The starting design is a helical minibinder of 91 residues, modelled against an SGNH/GDSL hydrolase family protein from Phycisphaerae.

Target: MAAIRISLYGDSMTEYLHRPPRALAQALANEAPGREFELFNYGIGATRAELVLYRLRYEYWYGRERMAPLNILKPDVLVLESCAFNNSSDQQAGLDNFIRIWDEIIADCRELAPKALLLACLTIPSSPHKPDERANRLFYHAGAEIFALRHHWRVVYQQAFADWAVHRSLPLVDLRRKVHEYEAQGVPRSHWIAADGVHPNAMGVELISTQIAREVVRLSPGEAL

Starting design: MDEDELLDLFRALLESGSEELVDRLIKLLKKFDGDEYLDVLFKFARRHRSKAASKFLNAVVNDYIDVHGLSGEDQRELHEASARVINEAAR

Modelled complex:
């Protein structure tokens, strides 16, 4: 049997798992020794769900890297991160559109990769407050007030995605839950988050990768290679 | 401002790594109405095939959608148009 092919979709929170995603590869090797995996990180910064939907049907060139559509890639597992971090409105119309696009994404996945395992994923939460005056100034994250407002939208959209995954009976890797568990044990959220208050640091990458690997292995068909 | 000059400024700002200057430029661009804003950015993306340009276009498209309150169908059409521009530039 060929290696188990896993493709990851999302925004910068997925892109930060790197290409190649070495922490995920190591976590899979630890979790399932003797099984082989082929990993494709298709995360791209500032992506909303509409761009994930596009990439399922059409090749996409990110710099010099080609991202193959589903009918060419033929993954065994799709890891679908919410793209919640790139929404800036908590109005109901924005939430309704976000969920509508996710329904379309799942419909396309089932059409184009009907045997694939679909794994919904919520990345780690961001910091509720801007950690440093200089942090996270790219584009429209310039001030503490804007940062806090953006964090609010991330929370709202992450929760909407979680509720949607439950409603659709999709397996969900919920990194918010894991981070909250560690907080209850005295490990501050900043332990997992880079200085910008948003993106994972090396420890956050390891946490995300480990939780994805555990759920992939738990839900895999268990076939020997 | 000359279109070529503006596009060269975008490239220089993105390559500089100065997040503050890039944010200020985005704020200035928001003062343009209609398609002038997006037309300039789409031309930028066509000329500057890089991961930075793609992420910049994504971010600005997101902001344009939110500022203008586009309908769900218009949001999707705009995202798809931006993706096609990036793909054309890569080929």
């Amino acid at each position: 049997m060929a290696a188990i092919r896993i493709s990851l979709y999302g925004d910068s929170m997925t892109e930060y798992l790197h290409r190649p995603p070495r922490a995920l590869a190591q976590a899979l090797a630890n979790e399932a020794p003797g099984r082989e995996f082929e990993l494709f990180n298709y995360g791209i910064g500032a992506t909303r769900a509409e761009l994930v939907l596009y990439r399922l049907r059409y090749e996409y060139w990110y710099g010099r890297e080609r991202m193959a559509p589903l009918n060419i890639l033929k993954p065994d597992v799709l890891v679908l991160e919410s793209c919640a971090f790139n929404n800036s409105s908590d109005q109901q119309a924005g939430l309704d559109n976000f969920i509508r696009i996710w329904d379309e994404i799942i419909a396309d996945c089932r059409e184009l990769a009907p045997k694939a395992l679909l794994l919904a994923c919520l990345t780690i939460p961001s910091s509720p407050h801007k950690p440093d005056e200089r942090a996270n100034r790219l584009f429209y994250h310039a001030g503490a007030e804007i940062f806090a407002l953006r964090h609010h939208w991330r929370v709202v959209y992450q929760q909407a995605f979680a509720d949607w995954a439950v409603h659709r009976s999709l397996p969900l890797v919920d990194l918010r839950r894991k981070v909250h568990e560690y907080e209850a044990q005295g490990v501050p959220r900043s332990h997992w988050i880079a200085a910008d208050g948003v993106h994972p640091n090396a420890m956050g990458v390891e946490l995300i990768s480990t939780q994805i690997a555990r759920e992939v292995v738990r839900l895999s068909p268990g076939e020997a290679l | 401002m000359d279109e070529d000059e503006l596009l060269d400024l975008f490239r220089a700002l993105l390559e500089s790594g100065s997040e503050e200057l890039v944010d200020r430029l985005i704020k200035l661009l928001k003062k343009f109405d209609g398609d002038e804003y997006l037309d300039v950015l789409f031309k930028f993306a066509r000329r500057h095939r890089s991961k930075a340009a793609s992420k910049f276009l994504n971010a600005v498209v997101n902001d344009y959608i939110d500022v203008h309150g586009l309908s769900g169908e218009d949001q999707r059409e705009l995202h798809e148009a931006s993706a096609r521009v990036i793909n054309e530039a890569a080929r």

The binder's fourth helix lies along the target loop from Gly45 to Arg48 and beside target Tyr62. Its fifth helix rests on target Tyr54, Tyr60 and Trp61, while its second meets the loop around target Phe139. All structures here are predicted, and the binding outcomes are computed from them, not measured.

Each mutant is made from the current lead, initially the starting design, and compared with it. Substitutions carry forward only where stated, and residues belong to the binder unless assigned to the target.

## Mutant 1

In silico, the affinity of the Asp23→Asn, Lys51→Phe, Arg84→Ala mutant falls far below that of the current lead. Originally, Asp23 hydrogen-bonds to the backbone of target Tyr140, Lys51 pairs with target Glu65, and Arg84 rests on target Tyr54. The mutant cannot be placed reliably, so its contacts offer no explanation.

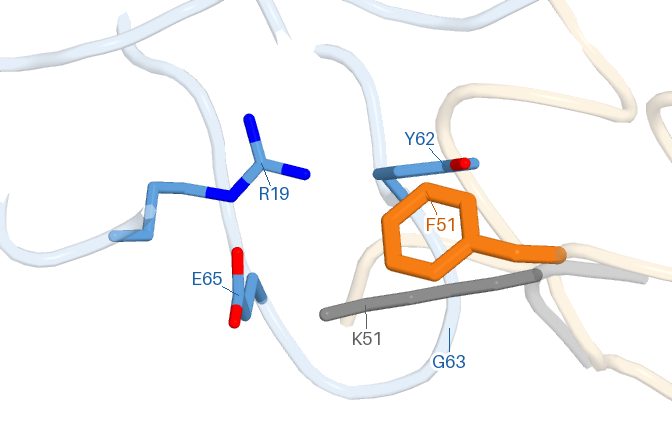
Lys51→Phe laid onto the earlier pose, with the old side chain gray, the new one orange, and target Arg19, Tyr62 and Glu65 blue. The close-ups each come from a single predicted structure, whose polar contacts are dashed; a bond that most other predictions lack is treated as absent in the text.

## Mutant 2

Following Asn58→Gln, Glu80→Leu and Arg91→Lys, the complex is predicted to be less stable. Gln58 still touches target Ala46 but lacks asparagine's hydrogen bond to the target Gly45 backbone. Lys91, though still positive, loses the salt bridge to target Glu59. Since Leu80 keeps the contact with target Tyr54, the polar losses are the likelier cause.

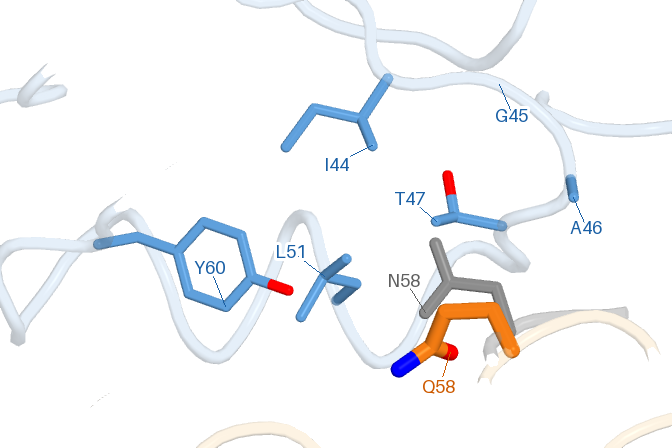
Asn58→Gln beside target Gly45, Ala46 and Thr47.

## Mutant 3

Arg76→Val appears to have essentially no effect on predicted binding. Arginine forms a salt bridge with target Glu104 but also sits near the like charge of target Arg100, whereas valine only grazes this surface. Losing an attraction and a repulsion together may roughly cancel out.

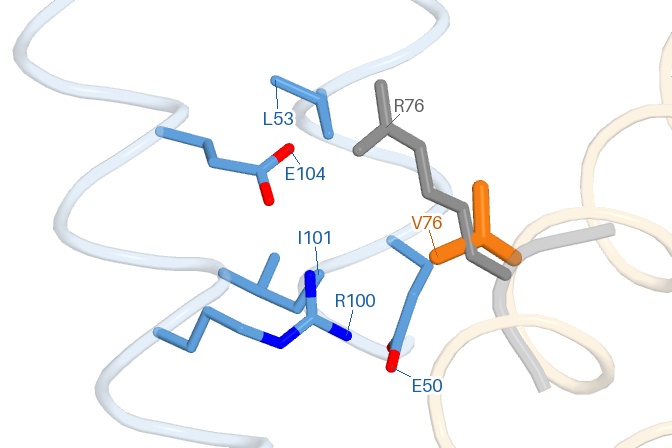
Arg76→Val among target Glu50, Arg100, Ile101 and Glu104.

## Mutant 4

Judged against the current lead, the Asn62→Tyr mutant's modelled hold on the target is far looser. Asn62 hydrogen-bonds to the target's Ala46 backbone and to its Arg48. With tyrosine, no dependable binding arrangement emerges, suggesting that a bulky ring cannot replace the compact amide against this loop.

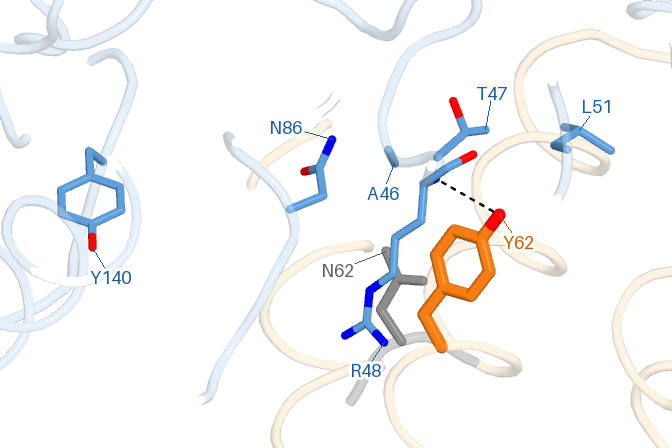
Asn62→Tyr beside target Ala46, Arg48 and Asn86.

## Mutant 5

In silico, the Lys51→Tyr mutant's affinity declines relative to the current lead. Tyrosine stays against target Tyr62 and reaches target Gly63, but gives up the salt bridge to target Glu65. Elsewhere, Ala59 leaves target Phe139. The ion pair seems worth more than the new packing, even with positively charged target Arg19 near the lysine.

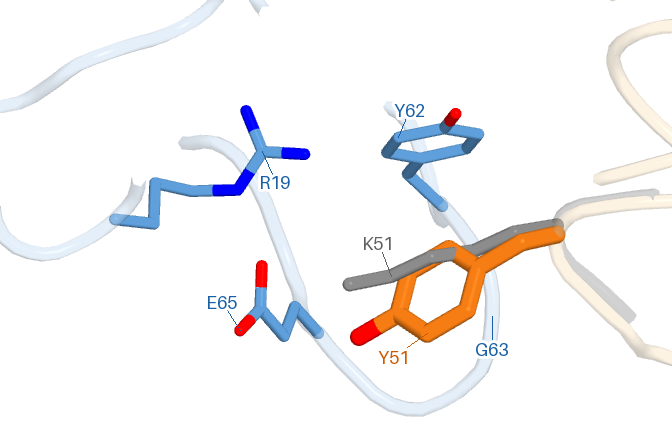
Lys51→Tyr near target Tyr62, Gly63 and Glu65.

## Mutant 6

Following Glu19→Asp, Asp23→Asn and Ala83→Leu, the modelled complex is much less stable. Positions 19 and 23 lose their hydrogen bonds to the target backbone at Arg137 and Tyr140, respectively. Leu83 meets the same target rings as alanine, while Asn62 loses its hydrogen bond to target Arg48. A thinner polar network may be responsible, though no substitution is isolated.

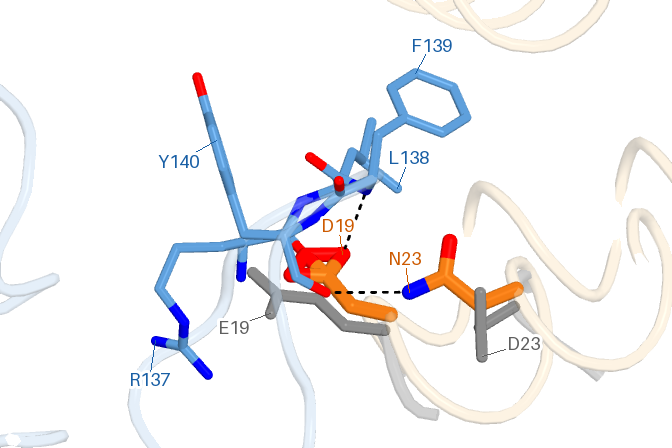
Glu19→Asp and Asp23→Asn along target Arg137 to Tyr140, with the old binder laid onto the new pose.

## Mutant 7

Together, Lys51→Phe, Asn62→Gln and Asp63→Leu appear to impair predicted binding severely. Phe51 cannot form the salt bridge to target Glu65, Gln62 bonds to the target backbone at Asn86 instead of Ala46, and Leu63 leaves target Tyr140. The binder shifts and Asn58 loses its bond to target Gly45, suggesting that the fourth helix has slipped out of register.

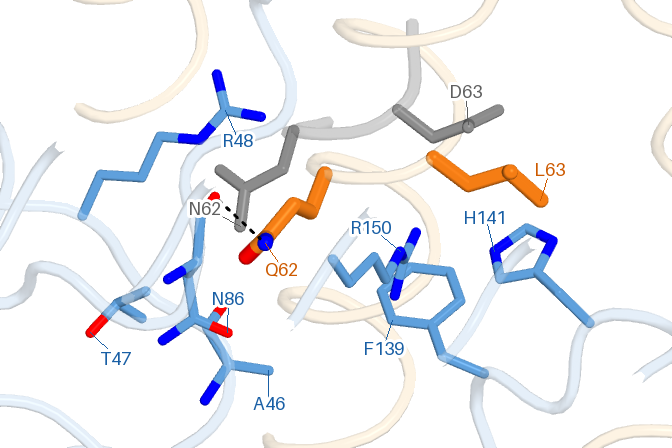
Asn62→Gln and Asp63→Leu near target Ala46, Arg48, Asn86 and His141.

## Mutant 8

With Gln75→Glu, Arg76→Asp and Glu80→Met, the computed hold on the target is far looser than the current lead's. Glu75 gains a salt bridge to target Arg48, Asp76 pairs with target Arg100 in place of target Glu104, and Met80 stays on target Tyr54. Both new carboxylates, however, lie near target Glu50, and that repulsion may outweigh the new pairings.

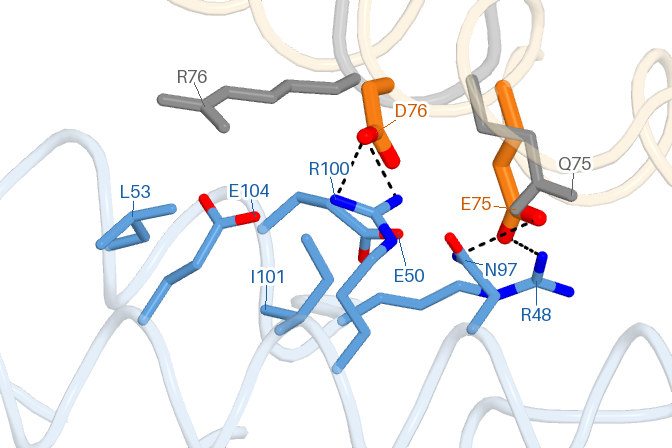
Arg76→Asp and Gln75→Glu among target Arg48, Glu50, Arg100 and Glu104.

## Mutant 9

In silico, affinity declines with Phe56→Met, Asn62→Arg and Asn87→Gln. Met56 lacks phenylalanine's contact with target Phe139, and Arg62 trades the original hydrogen bonds for bonding to target Asn86. Gln87 keeps the bond to the target's Trp61 backbone but loses those to its Tyr54 and Glu59. Any of these could contribute.

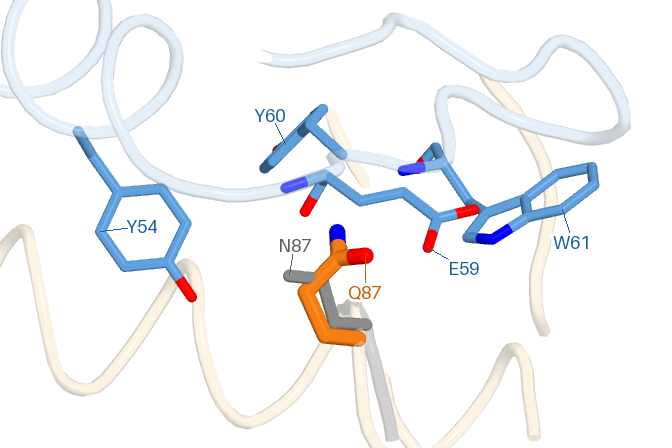
Asn87→Gln beside target Tyr54, Glu59, Tyr60 and Trp61.

## Mutant 10

Following Val22→Tyr, the complex is predicted to be more stable, and this mutant becomes the current lead. Valine sits against target Phe139, which tyrosine only brushes. Elsewhere, Arg76 gains packing against target Glu50 and Gln75 loses its hydrogen bond to target Asn97. These contacts do not readily explain the gain.

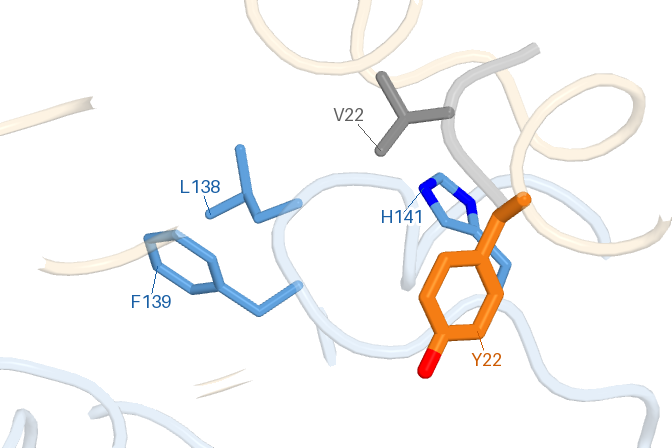
Val22→Tyr near target Leu138, Phe139 and His141.

## Mutant 11

Asn62→Met, Asp66→Glu and Glu73→Asn together appear to impair computed binding greatly. Glu66 preserves aspartate's links to the target's Arg48 and Ser88, and position 73 has no lasting contact in either form. Met62 fits against the target loop but lacks asparagine's hydrogen bonds, making it the likeliest cause, in line with the other replacements there.

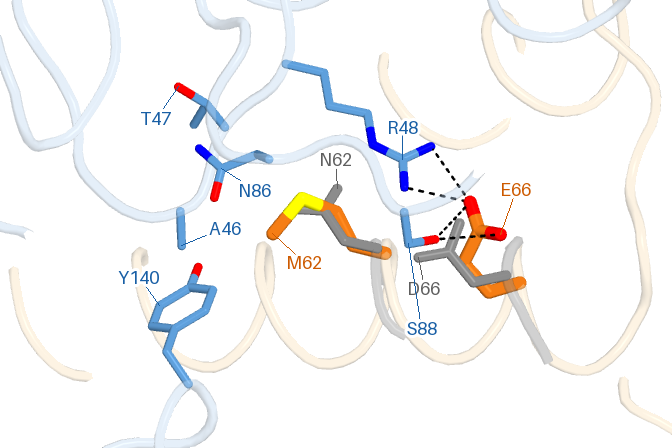
Asn62→Met and Asp66→Glu beside target Ala46, Arg48, Asn86 and Ser88.

## Mutant 12

Judged against the current lead, the Tyr22→Thr mutant's predicted hold is looser. Threonine loses even tyrosine's light touch on target Phe139. Farther away, Arg91 loses its salt bridge to target Glu59, though Asp23 gains one to target Arg150. Tyrosine outperforms both valine and threonine, so a large ring may suit this helical position better than a small, branched side chain.

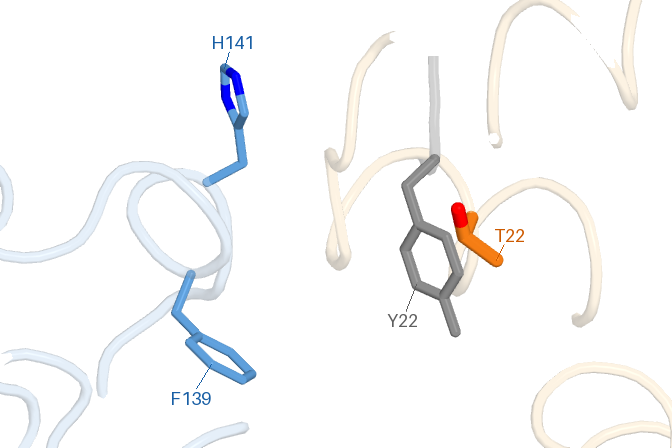
Tyr22→Thr near target Phe139 and His141.

## Mutant 13

In silico, the Lys55→Leu, Asp66→Asn, Ala83→Tyr mutant's affinity drops steeply. Leu55 exchanges contact with target Tyr62 for target Phe139, and neutral Asn66 loses aspartate's links to the target's Arg48 and Ser88. Tyr83 adds a bond to the target Glu59 backbone, but Arg84 and Asn87 lose their contacts with target Tyr54. Both lost charge pairing and crowding are plausible causes.

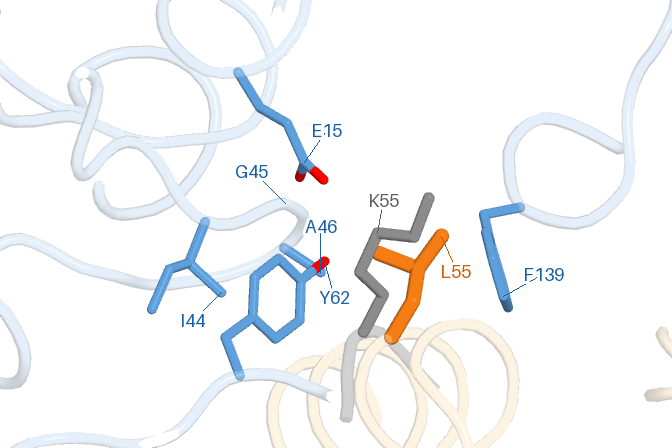
Lys55→Leu among target Gly45, Tyr62 and Phe139.

## Mutant 14

Following Leu14→Tyr, Lys55→Ser and Arg76→Lys, the modelled complex is more stable, and all three substitutions join Tyr22 in the current lead. Where Lys55 only leaned on the target's Gly45 and Tyr62, serine hydrogen-bonds to both. Lys76 keeps the salt bridge to target Glu104, rests on target Ile101 and no longer crowds target Arg100. Tyr14 makes no persistent contact. Serine's bonds and reduced repulsion could both help, but their effects are not separated.

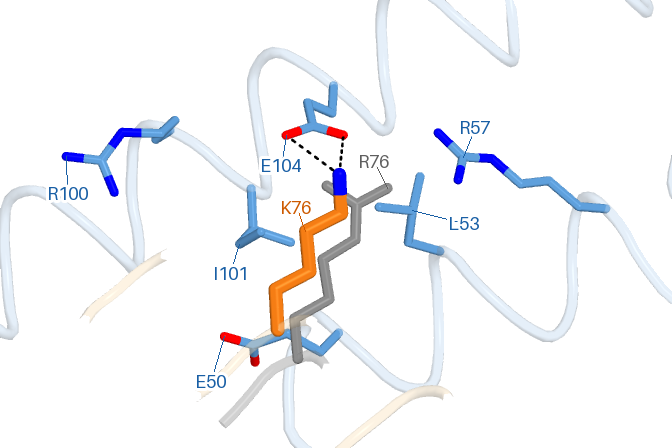
Arg76→Lys among target Arg57, Arg100, Ile101 and Glu104.

## Mutant 15

Leu13→Phe, Ser16→Asp and Ser50→Thr together appear to impair predicted binding. Leu13 nestles against target Tyr140, a contact that phenylalanine fails to keep. Asp16 loses serine's faint touch on target Arg137, while position 50 still skims target Gly63. The lost leucine packing may matter most, although Lys76 also leaves target Ile101.

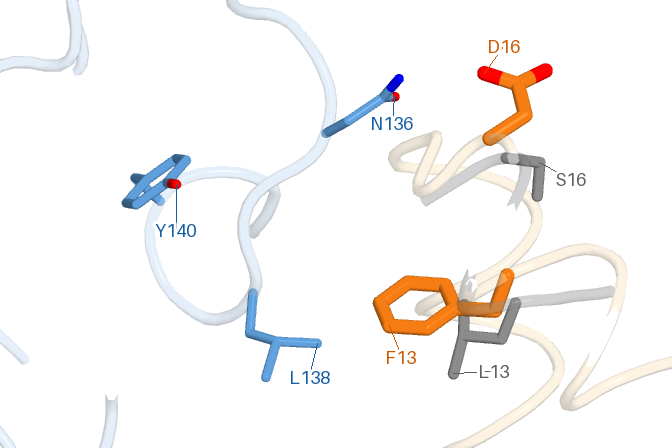
Leu13→Phe and Ser16→Asp near target Asn136, Leu138 and Tyr140.

## Mutant 16

Against the current lead, the Glu19→Tyr, Ser54→Lys, Ala59→Gly mutant's expected hold is far looser. Tyr19 reaches target Ile146, but position 54 loses its packing against target Tyr62, and position 59 against target Tyr140. Ser55 also loses its hydrogen bond to target Tyr62. The fourth helix probably fits less closely, and glycine may weaken the helix itself.

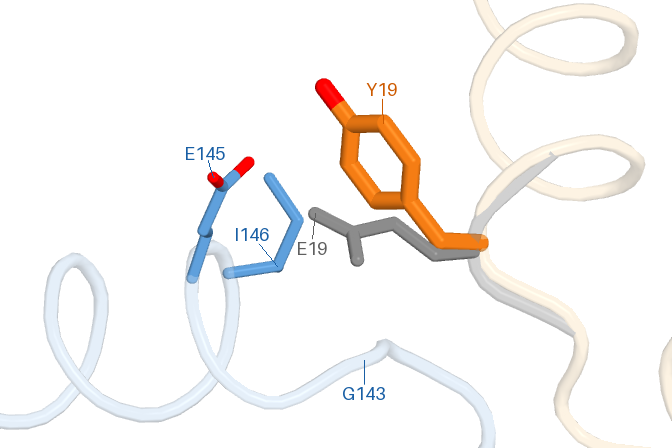
Glu19→Tyr near target Gly143, Glu145 and Ile146, with the old binder laid onto the new pose.

## Mutant 17

In silico, affinity falls sharply with Ser16→Asp, Ser55→Leu and Ala83→Pro. Position 16 remains at the fringe of the interface. Leu55 still touches target Gly45 but cannot supply serine's hydrogen bonds. Pro83 touches more of the target than alanine, yet proline tends to distort helices, which may explain why Arg84 leaves target Tyr54 and Arg91 leaves target Trp61.

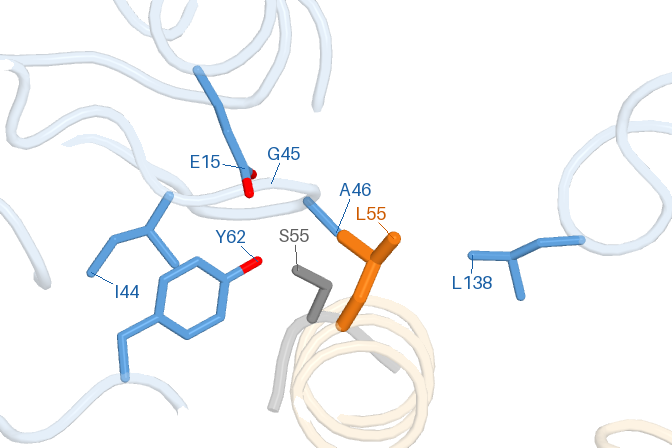
Ser55→Leu among target Gly45, Tyr62 and Leu138.

## What the target favors

The best design overall is mutant 14, which carries Leu14→Tyr, Val22→Tyr, Lys55→Ser and Arg76→Lys and is predicted to bind far better than the starting design.

Final design: MDEDELLDLFRALYESGSEELYDRLIKLLKKFDGDEYLDVLFKFARRHRSKAASSFLNAVVNDYIDVHGLSGEDQKELHEASARVINEAAR

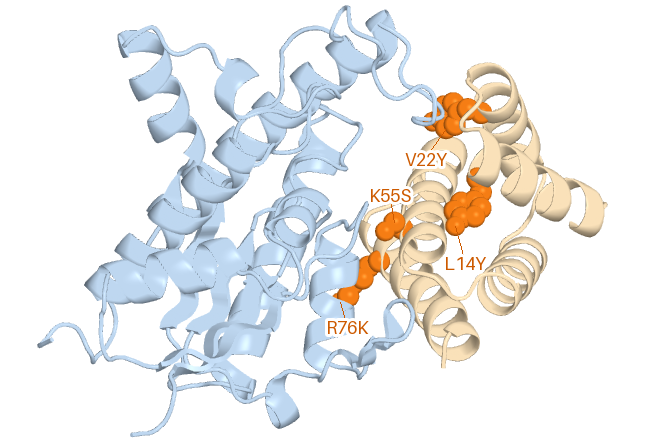
The final complex, with the target pale blue, the binder pale orange, and side chains that differ from the start as orange spheres.

The predictions favor short polar side chains along the target's Gly45 to Arg48 loop. Ser55, Asn58 and Asn62 hydrogen-bond to its backbone, while acidic Asp66 pairs with target Arg48. At the other end of the same helix, basic Lys51 pairs with target Glu65.

They also favor close packing around the target's aromatic rings. Leu13, Tyr22, Phe56 and Ala59 surround target Tyr140 in the final model, which may account for the value of tyrosine at position 22. Small Ser54 and Ala83 sit against the target's Tyr62 and Tyr54, respectively, and the amide of Asn87 bonds to the target backbone at Glu59 and Trp61. Position 76 is more permissive, accepting valine without evident cost.

The predictions argue against larger residues at position 62, aromatics at 51 and small branched residues at 22. With less certainty, because these changes come in combinations, they also disfavor longer amides at 58 and 87, leucine at 55, bulk or proline at 83, and added acids near target Glu50. On this surface, extra packing seldom appears to repay the loss of a well-placed hydrogen bond or salt bridge.